Changes to an antibody Fv against bacterial ribosomal protein bS20

Target, small ribosomal subunit protein bS20: MAEEYMAHSKQALKRHRQSLKRRAHNRVIKSEIKTAVRKYRETVIKGEDAAKQLPTIDSRLDRAAKNGVIPRGRANRIKGRLRKFATAAGKTKTA

Starting Fv: VH: QVQLQESGPGLVKPSQTLSLSCTVSGGSVSDRGYSWSWIRQYPGKGLEWIGYIYLGGLTDYNPSLKSRITISQHTSENQFSLKLNSVTVADTAVYYCARSDALFIFSLIFDIWGQGTMVTVSS VL: QSVLTQPPSASGSPGQSVTISCTGTSSDIEDIDDASWYQHHPGKAPKLIISEDNKRASGVPDRFSGSKSGNTASLTVSGLQAEDEAEYYCSSEAGIDDQVFGGGTKLTVL

Predicted structure:
Amino acid sequence: MAEEYMAHSKQALKRHRQSLKRRAHNRVIKSEIKTAVRKYRETVIKGEDAAKQLPTIDSRLDRAAKNGVIPRGRANRIKGRLRKFATAAGKTKTA
Amino acid sequence: QVQLQESGPGLVKPSQTLSLSCTVSGGSVSDRGYSWSWIRQYPGKGLEWIGYIYLGGLTDYNPSLKSRITISQHTSENQFSLKLNSVTVADTAVYYCARSDALFIFSLIFDIWGQGTMVTVSS
Amino acid sequence: QSVLTQPPSASGSPGQSVTISCTGTSSDIEDIDDASWYQHHPGKAPKLIISEDNKRASGVPDRFSGSKSGNTASLTVSGLQAEDEAEYYCSSEAGIDDQVFGGGTKLTVL
Repeated sequence: MAEEYMAHSKQALKRHRQSLKRRAHNRVIKSEIKTAVRKYRETVIKGEDAAKQLPTIDSRLDRAAKNGVIPRGRANRIKGRLRKFATAAGKTKTA
Repeated sequence: QVQLQESGPGLVKPSQTLSLSCTVSGGSVSDRGYSWSWIRQYPGKGLEWIGYIYLGGLTDYNPSLKSRITISQHTSENQFSLKLNSVTVADTAVYYCARSDALFIFSLIFDIWGQGTMVTVSS
Repeated sequence: QSVLTQPPSASGSPGQSVTISCTGTSSDIEDIDDASWYQHHPGKAPKLIISEDNKRASGVPDRFSGSKSGNTASLTVSGLQAEDEAEYYCSSEAGIDDQVFGGGTKLTVL
């Protein structure tokens, strides 16, 4: 009885530590993606060509999706939004 | 200073289309640095983001409302608008327009809000 | 049920501190990220107080502070003043695409 209780408690602690490590790793990956997307959007807002940044951002999104950091649907939607954002900004010329 | 003001009817009958406008003053609805959102507040409850528009006709909508929403930009009037089709009593709320920095991808941050307009859906 | 949970009310006396919590309650919010806080006085436009978890918006007194830990964001209002009596809303990105808001907290200054 007491040994089974202690074993369940040790298993719970292990799962908790692994969950914390996984969440910390995922936060780093998400932060890197957010930084890259922000830089891309800054370039577009300035009216500059950001297309050269897309391969790196796409690779980070694809890797994050492959590794379960973000859902594949979200990764694909972000890629689409980046392109739609640049297209939309390009339709308006500064006076 | 940029200011936002909602306008539209306060009373709409069930099954009709709710139409609201937001007038931007002190800034431009076509500013490449900002997106423009509609948000609503239920009576006695919290806020719900409806959707945004960015220049060039780019929109994104709350998936739960997407089939009923149209957000449009009216550059000559410096306005953007919301149409919500097939309304019911559940759509009774205060409707706000708001501005957000276009740089954010995982979180919309609304730095300027309108005063809000009450819309009641009732027979 | 709200995706972000706030206490419905909070209160404090002038000069005291109050902390309002905002907790993700669904699988769509594993951690709070880029939390924002809004102050809303009835009859006025909502006002951004805190963005990016802890960044004060322009003109917001330093007695307003934000923090986060795990799936909980917190707004602390120190040195309470009568003008701080308002509704306070948190927001965060949830799930795949959507900005979500907490249900709001009515702060009463006693």

The site is largely helical and rich in arginine and lysine. At the start, CDR-H3 lies against target residues including V37, R41 and I78, CDR-H1 reaches I45, and CDR-H2 covers F85 and A88. Acidic VL residues pair with target K34, R74 and R77.

Binder residues are marked VH or VL, and unmarked residues are the target's; numbering is sequential along each chain. Each step modifies the template, the best design so far. All structures and binding effects here are model predictions, not experimental findings.

1. VH Y54S + L55F + D60N. VH Y54 rests on F85, VH L55 touches T92, and VH D60 forms a salt bridge with R81. The predicted effect on binding is neutral, and the template stays. The serine and asparagine make little contact, while the phenylalanine covers I45, F85 and A89, perhaps compensating for the lost ring.

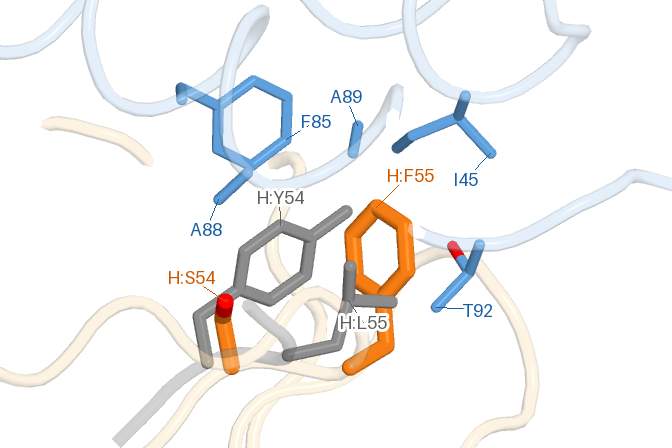
VH L55F and Y54S near target I45, F85 and A89, with old side chains gray, new ones orange and target residues blue. Dashes in these pictures mark polar contacts in a single prediction; the discussion ignores those that don't recur across predictions.

2. VH G56R. This CDR-H2 glycine only grazes A88 and K91. Under the change, predicted affinity goes up, and the variant becomes the template. The arginine lies against A88 and hydrogen-bonds to the backbone of A88 and A89. Carbonyls near a helix end often lack partners, which may explain why a long donor suits so basic a target.

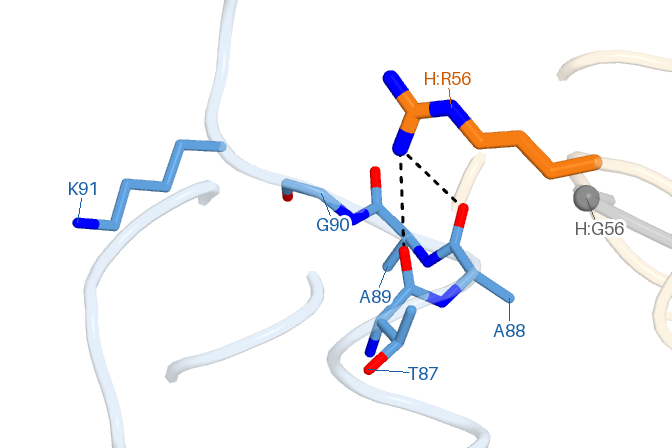
VH G56R beside target A88, A89 and K91.

3. VH G33R + D60N + VL G95D. VH G33 skims I45, VH D60 pairs with R81, and VL G95 has no stable contact. Modelled binding seems stronger than the template's, and all three changes are kept. VH R33 lies on I45, VH N60 touches R81 without a salt bridge, and VL D95 bridges R74 and R77. That charge pairing plausibly helps, though no change is isolated.

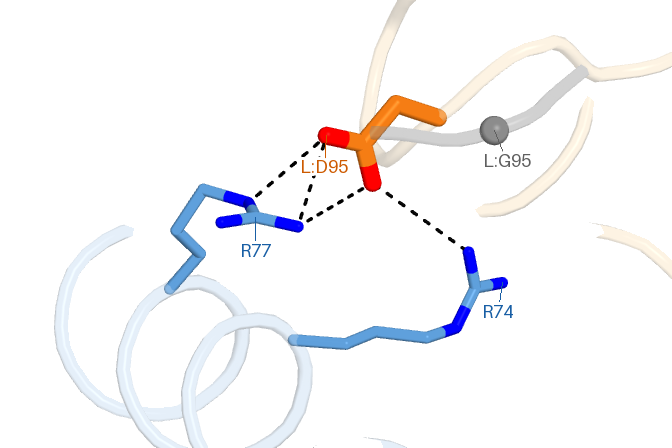
VL G95D with target R74 and R77, the old binder overlaid on the new pose.

4. VH R32Q + VL D33N + D97Y. VH R32 touches I45 and bonds to the A89 backbone; VL D33 pairs with K34, and VL D97 with R41 and R81. The predicted binding outlook is negative, so the template stands. The glutamine bonds to the I45 backbone instead, the asparagine loses contact, and the tyrosine leans on R81. The lost salt bridges are a likely cost.

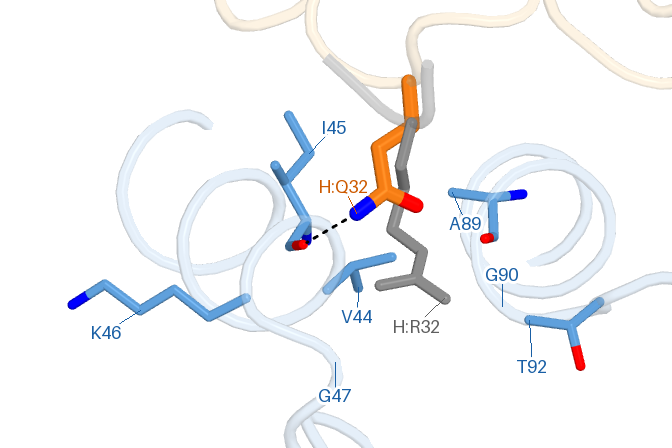
VH R32Q near target I45 and A89.

5. VH L55W + L58V + L103N. VH L55 brushes A88 and A89, VH L58 touches K84 and A88, and VH L103 spans R38, R41, E42 and I45. The predicted interface is far worse than the template's, and the set is dropped. The tryptophan reaches A89, the valine keeps only K84, and the asparagine's backbone bonds to R41. VH R56 loses its A89 bond, so a disturbed CDR-H2 may share the blame with reduced packing.

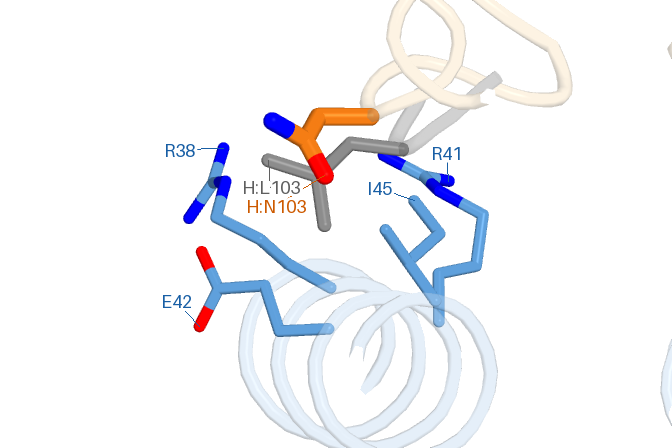
VH L103N among target R38, R41, E42 and I45.

6. VH R32L + R56S + A102Y + VL D31K. Both arginines bond to the target backbone around A89. VH A102 touches F85 and bonds through its backbone to R41, while VL D31 has no lasting contact. The computed effect is unfavorable, and nothing carries forward. The pose shifts: the leucine meets F85 and A89, the tyrosine meets R81, and the serine and lysine find no partner. Losing the hydrogen bonds probably contributes.

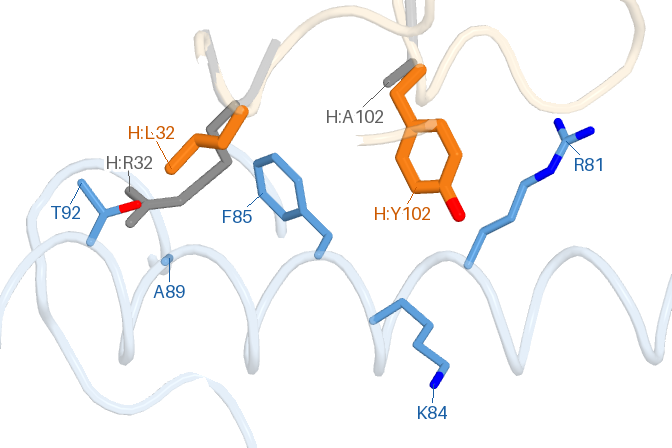
VH R32L and A102Y near target R81, F85 and A89, the old binder overlaid on the new pose.

7. VH Y54L + A102P + VL D95G. VH Y54 covers F85, A88 and A89, VH A102 contacts R41 and F85, and VL D95 bridges R74 and R77. Predicted affinity goes down sharply, and the template is retained. The pose moves, and VH R56 loses its backbone bonds. The leucine keeps only F85, the proline disengages, and the glycine offers just a backbone bond to R77. Proline may distort CDR-H3, but the other losses could matter as much.

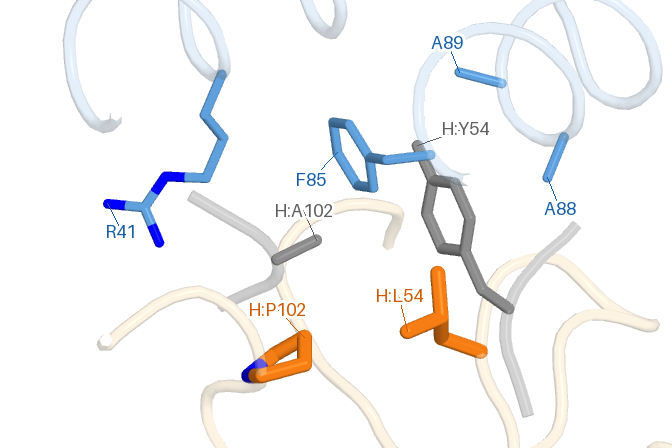
VH Y54L and A102P with target R41, F85, A88 and A89.

8. VL D34E + E52P + E93Q. These acids pair with K34, R38 and R74, respectively. Modelled binding seems level with the template, which stays. VL E34 keeps the K34 salt bridge, while the proline and glutamine lose contact. The two missing bridges appear dispensable here, perhaps because exposed ion pairs gain little over contact with water.

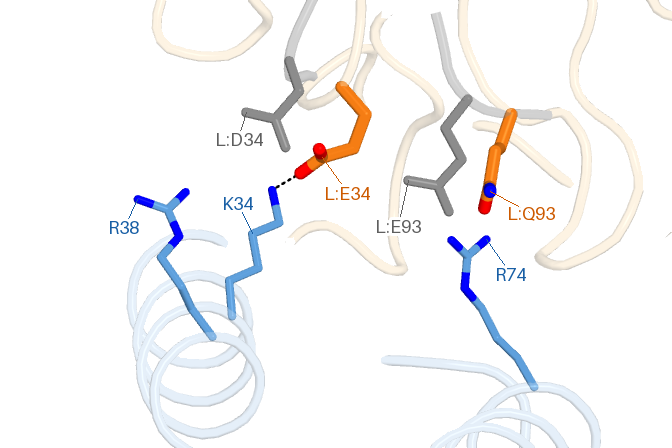
VL D34E and E93Q near target K34, R38 and R74.

9. VH R32H + F106L + VL E93R. VH R32 holds I45 and A89, VH F106 lies across K34, V37 and I78, and VL E93 pairs with R74. The predicted outlook is strongly negative, and the changes are discarded. The histidine hardly reaches I45, the leucine retains only K34, and VL R93 puts positive charge beside R74. Glutamine at VL 93 is tolerated in step 8, so repulsion and lost packing are likelier causes than the missing bridge.

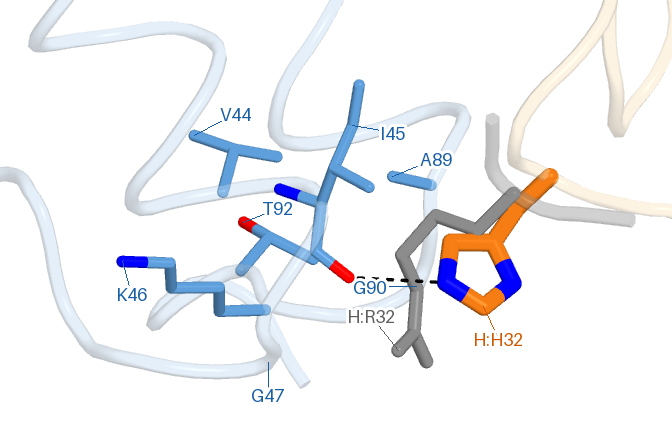
VH R32H near target I45 and A89.

10. VH S30H + L103A + F104Y + I105L. VH S30 makes no steady contact. In CDR-H3, VH L103 spans R38, R41, E42 and I45, VH F104 touches R38, and VH I105 touches V37 and R41. The predicted interface is better, and this becomes the template. The histidine stays free, the alanine touches only E42, the tyrosine keeps R38, and the leucine adds I78. Better hydrophobic fit may outweigh a new approach of VH D101 to the like-charged E42, but individual contributions are unresolved.

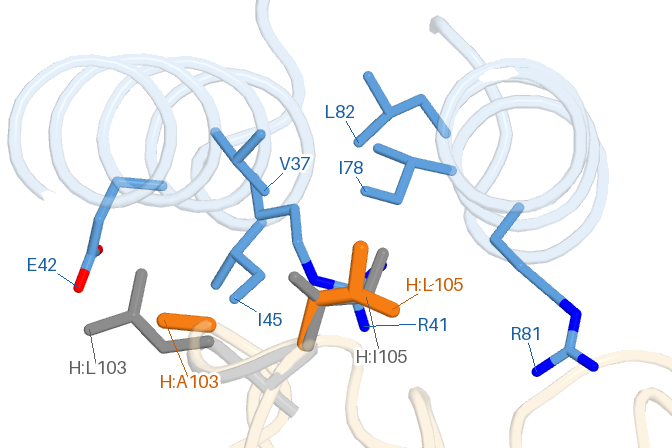
VH I105L and L103A among target V37, R41, E42 and I78.

11. VL I96V. This CDR-L3 isoleucine sits against R77, I78 and R81. The predicted effect is neutral, leaving the template unchanged. Valine keeps I78 and touches R74 in place of the other arginines. Either branched hydrophobic side chain seems adequate.

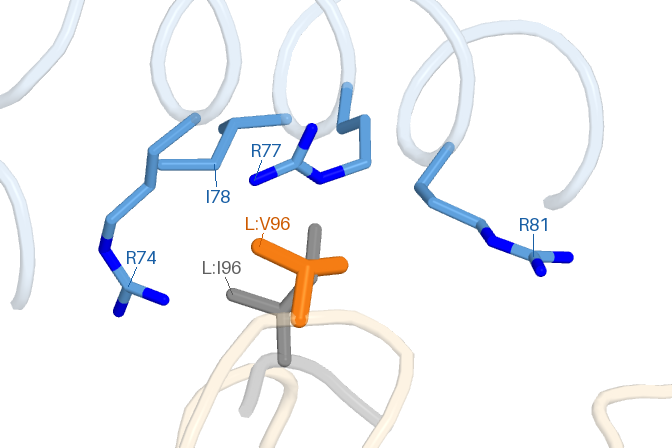
VL I96V with target R74, R77, I78 and R81.

12. VH R33V + Y54Q + L58F. VH R33 touches I45 and now pairs with E42; VH Y54 covers F85, A88 and A89; VH L58 touches K84 and A88. Computed affinity goes down, and the template holds. The valine loses the salt bridge, the glutamine keeps only F85, and the phenylalanine only A88. VH R56 also lets go of A88, suggesting that its hold depends on its neighbors.

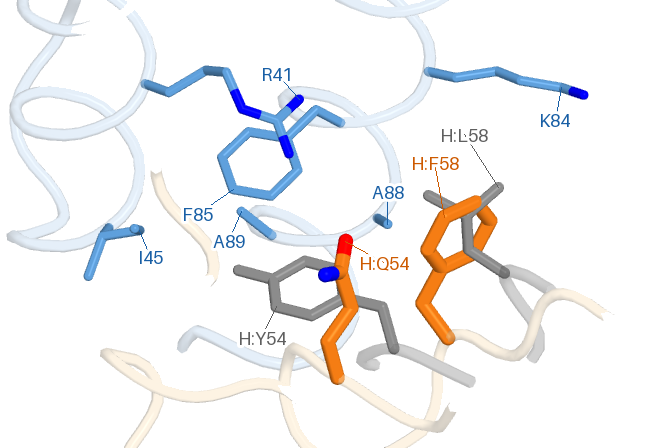
VH Y54Q and L58F near target K84, F85, A88 and A89.

13. VH Y54D + L55F + L105M. VH Y54 lies over F85, A88 and A89, VH L55 grazes the two alanines, and VH L105 touches V37, R41 and I78. Modelled binding seems much weaker than the template's, and none is kept. The aspartate scarcely meets F85, the phenylalanine has no stable partner, and the methionine adds R81 and L82. VH R56 trades its A88 backbone bond for one to F85. A charge facing this nonpolar patch is plausibly costly.

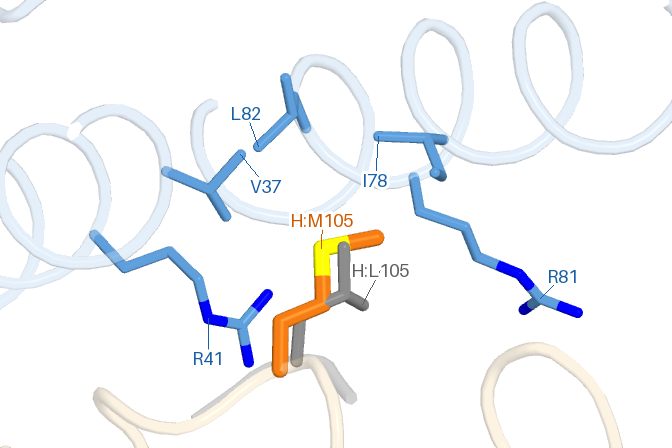
VH L105M with target V37, R41, I78, R81 and L82.

14. VH L105M. The leucine contacts V37, R41 and I78. The predicted outlook is neutral, so leucine stays. Methionine again extends to R81 and L82, with no evident benefit. Its tolerance alone points to the CDR-H2 pair as the likely source of the loss in step 13.

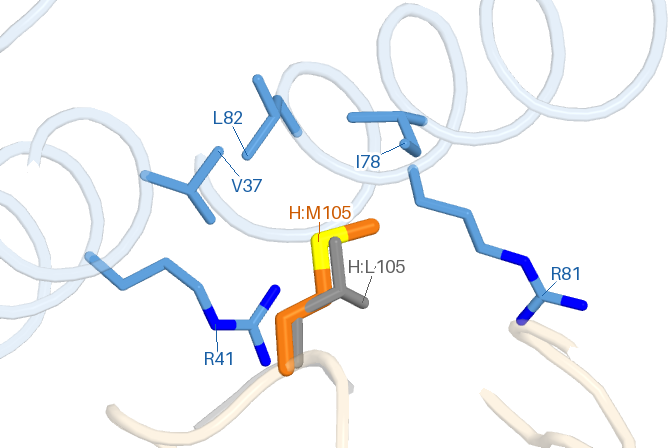
VH L105M, as a single change, among target V37, R41, I78, R81 and L82.

15. VH R33W + A103W + L105E. VH R33 contacts E42 and I45, VH A103 touches E42, and VH L105 lies on V37, R41 and I78. The predicted interface is worse, and the template remains. VH W33 reaches I45 and K46, VH W103 spans R38, R41, E42 and I45, and the glutamate bridges R41 and R81. These gains may not repay the lost E42 salt bridge and hydrophobic contact with V37 and I78.

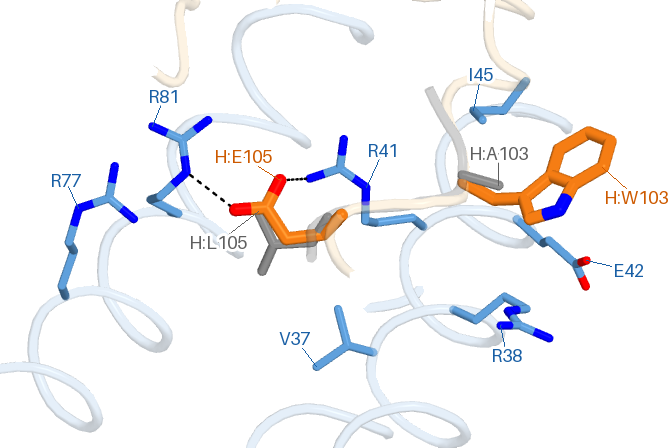
VH L105E and A103W near target V37, R41, E42 and R81.

16. VL D31G. In the current template, this CDR-L1 aspartate pairs with R23 and R27. The computed effect is neutral, and the change is not adopted. Glycine gives up both bridges, suggesting that they add little.

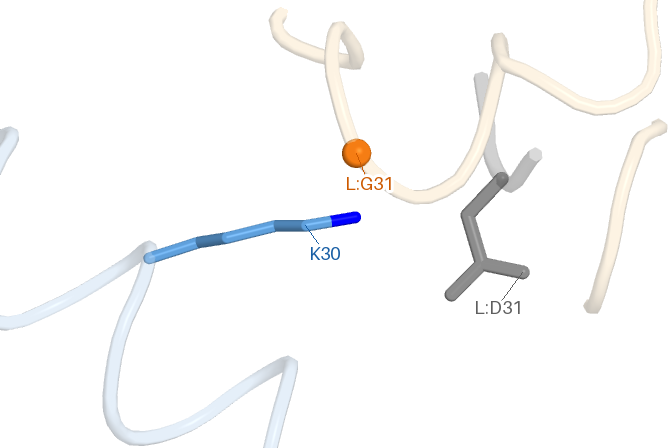
VL D31G with target K30, the old binder overlaid on the new pose.

The best design comes from step 10 and carries VH S30H + G33R + G56R + D60N + L103A + F104Y + I105L + VL G95D. It is predicted to bind far better than the starting Fv, with a confidently modelled interface.

Final Fv: VH: QVQLQESGPGLVKPSQTLSLSCTVSGGSVHDRRYSWSWIRQYPGKGLEWIGYIYLRGLTNYNPSLKSRITISQHTSENQFSLKLNSVTVADTAVYYCARSDAAYLFSLIFDIWGQGTMVTVSS VL: QSVLTQPPSASGSPGQSVTISCTGTSSDIEDIDDASWYQHHPGKAPKLIISEDNKRASGVPDRFSGSKSGNTASLTVSGLQAEDEAEYYCSSEADIDDQVFGGGTKLTVL

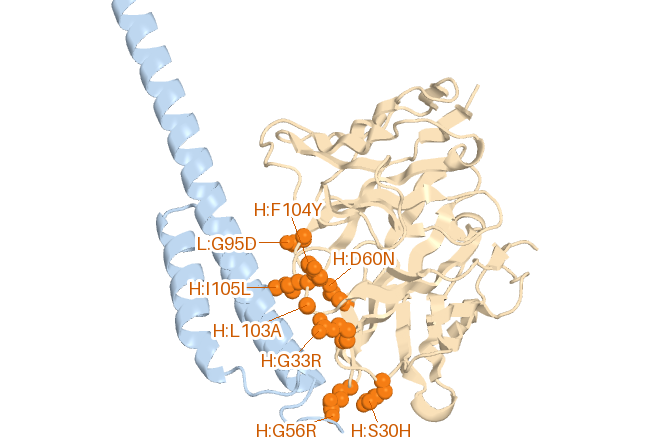
The final complex, with the target pale blue, the binder pale orange and side chains that differ from the start as orange spheres.

Against this target, the predictions favor arginine at VH 56, bonding to the A88 and A89 backbone; it is the only improvement traced to one change. Other preferences rest largely on combined changes. They include arginines at VH 32 and 33 near I45 and E42, tyrosine at VH 54 over F85, leucine at VH 58, and alanine at VH 102 and 103. Around V37 and I78, the predictions favor hydrophobic side chains: leucine or methionine at VH 105, phenylalanine at VH 106, and isoleucine or valine at VL 96. Acids at VL 33, 95 and 97 suit the basic surface, while the bridges from VL 31, 52 and 93 seem expendable.

The predictions argue against sets of changes that loosen VH R56, put an acid at VH 54 or 105, place proline or tyrosine at VH 102, or bring positive charge next to R74. Extra contacts alone do not reliably improve predicted binding.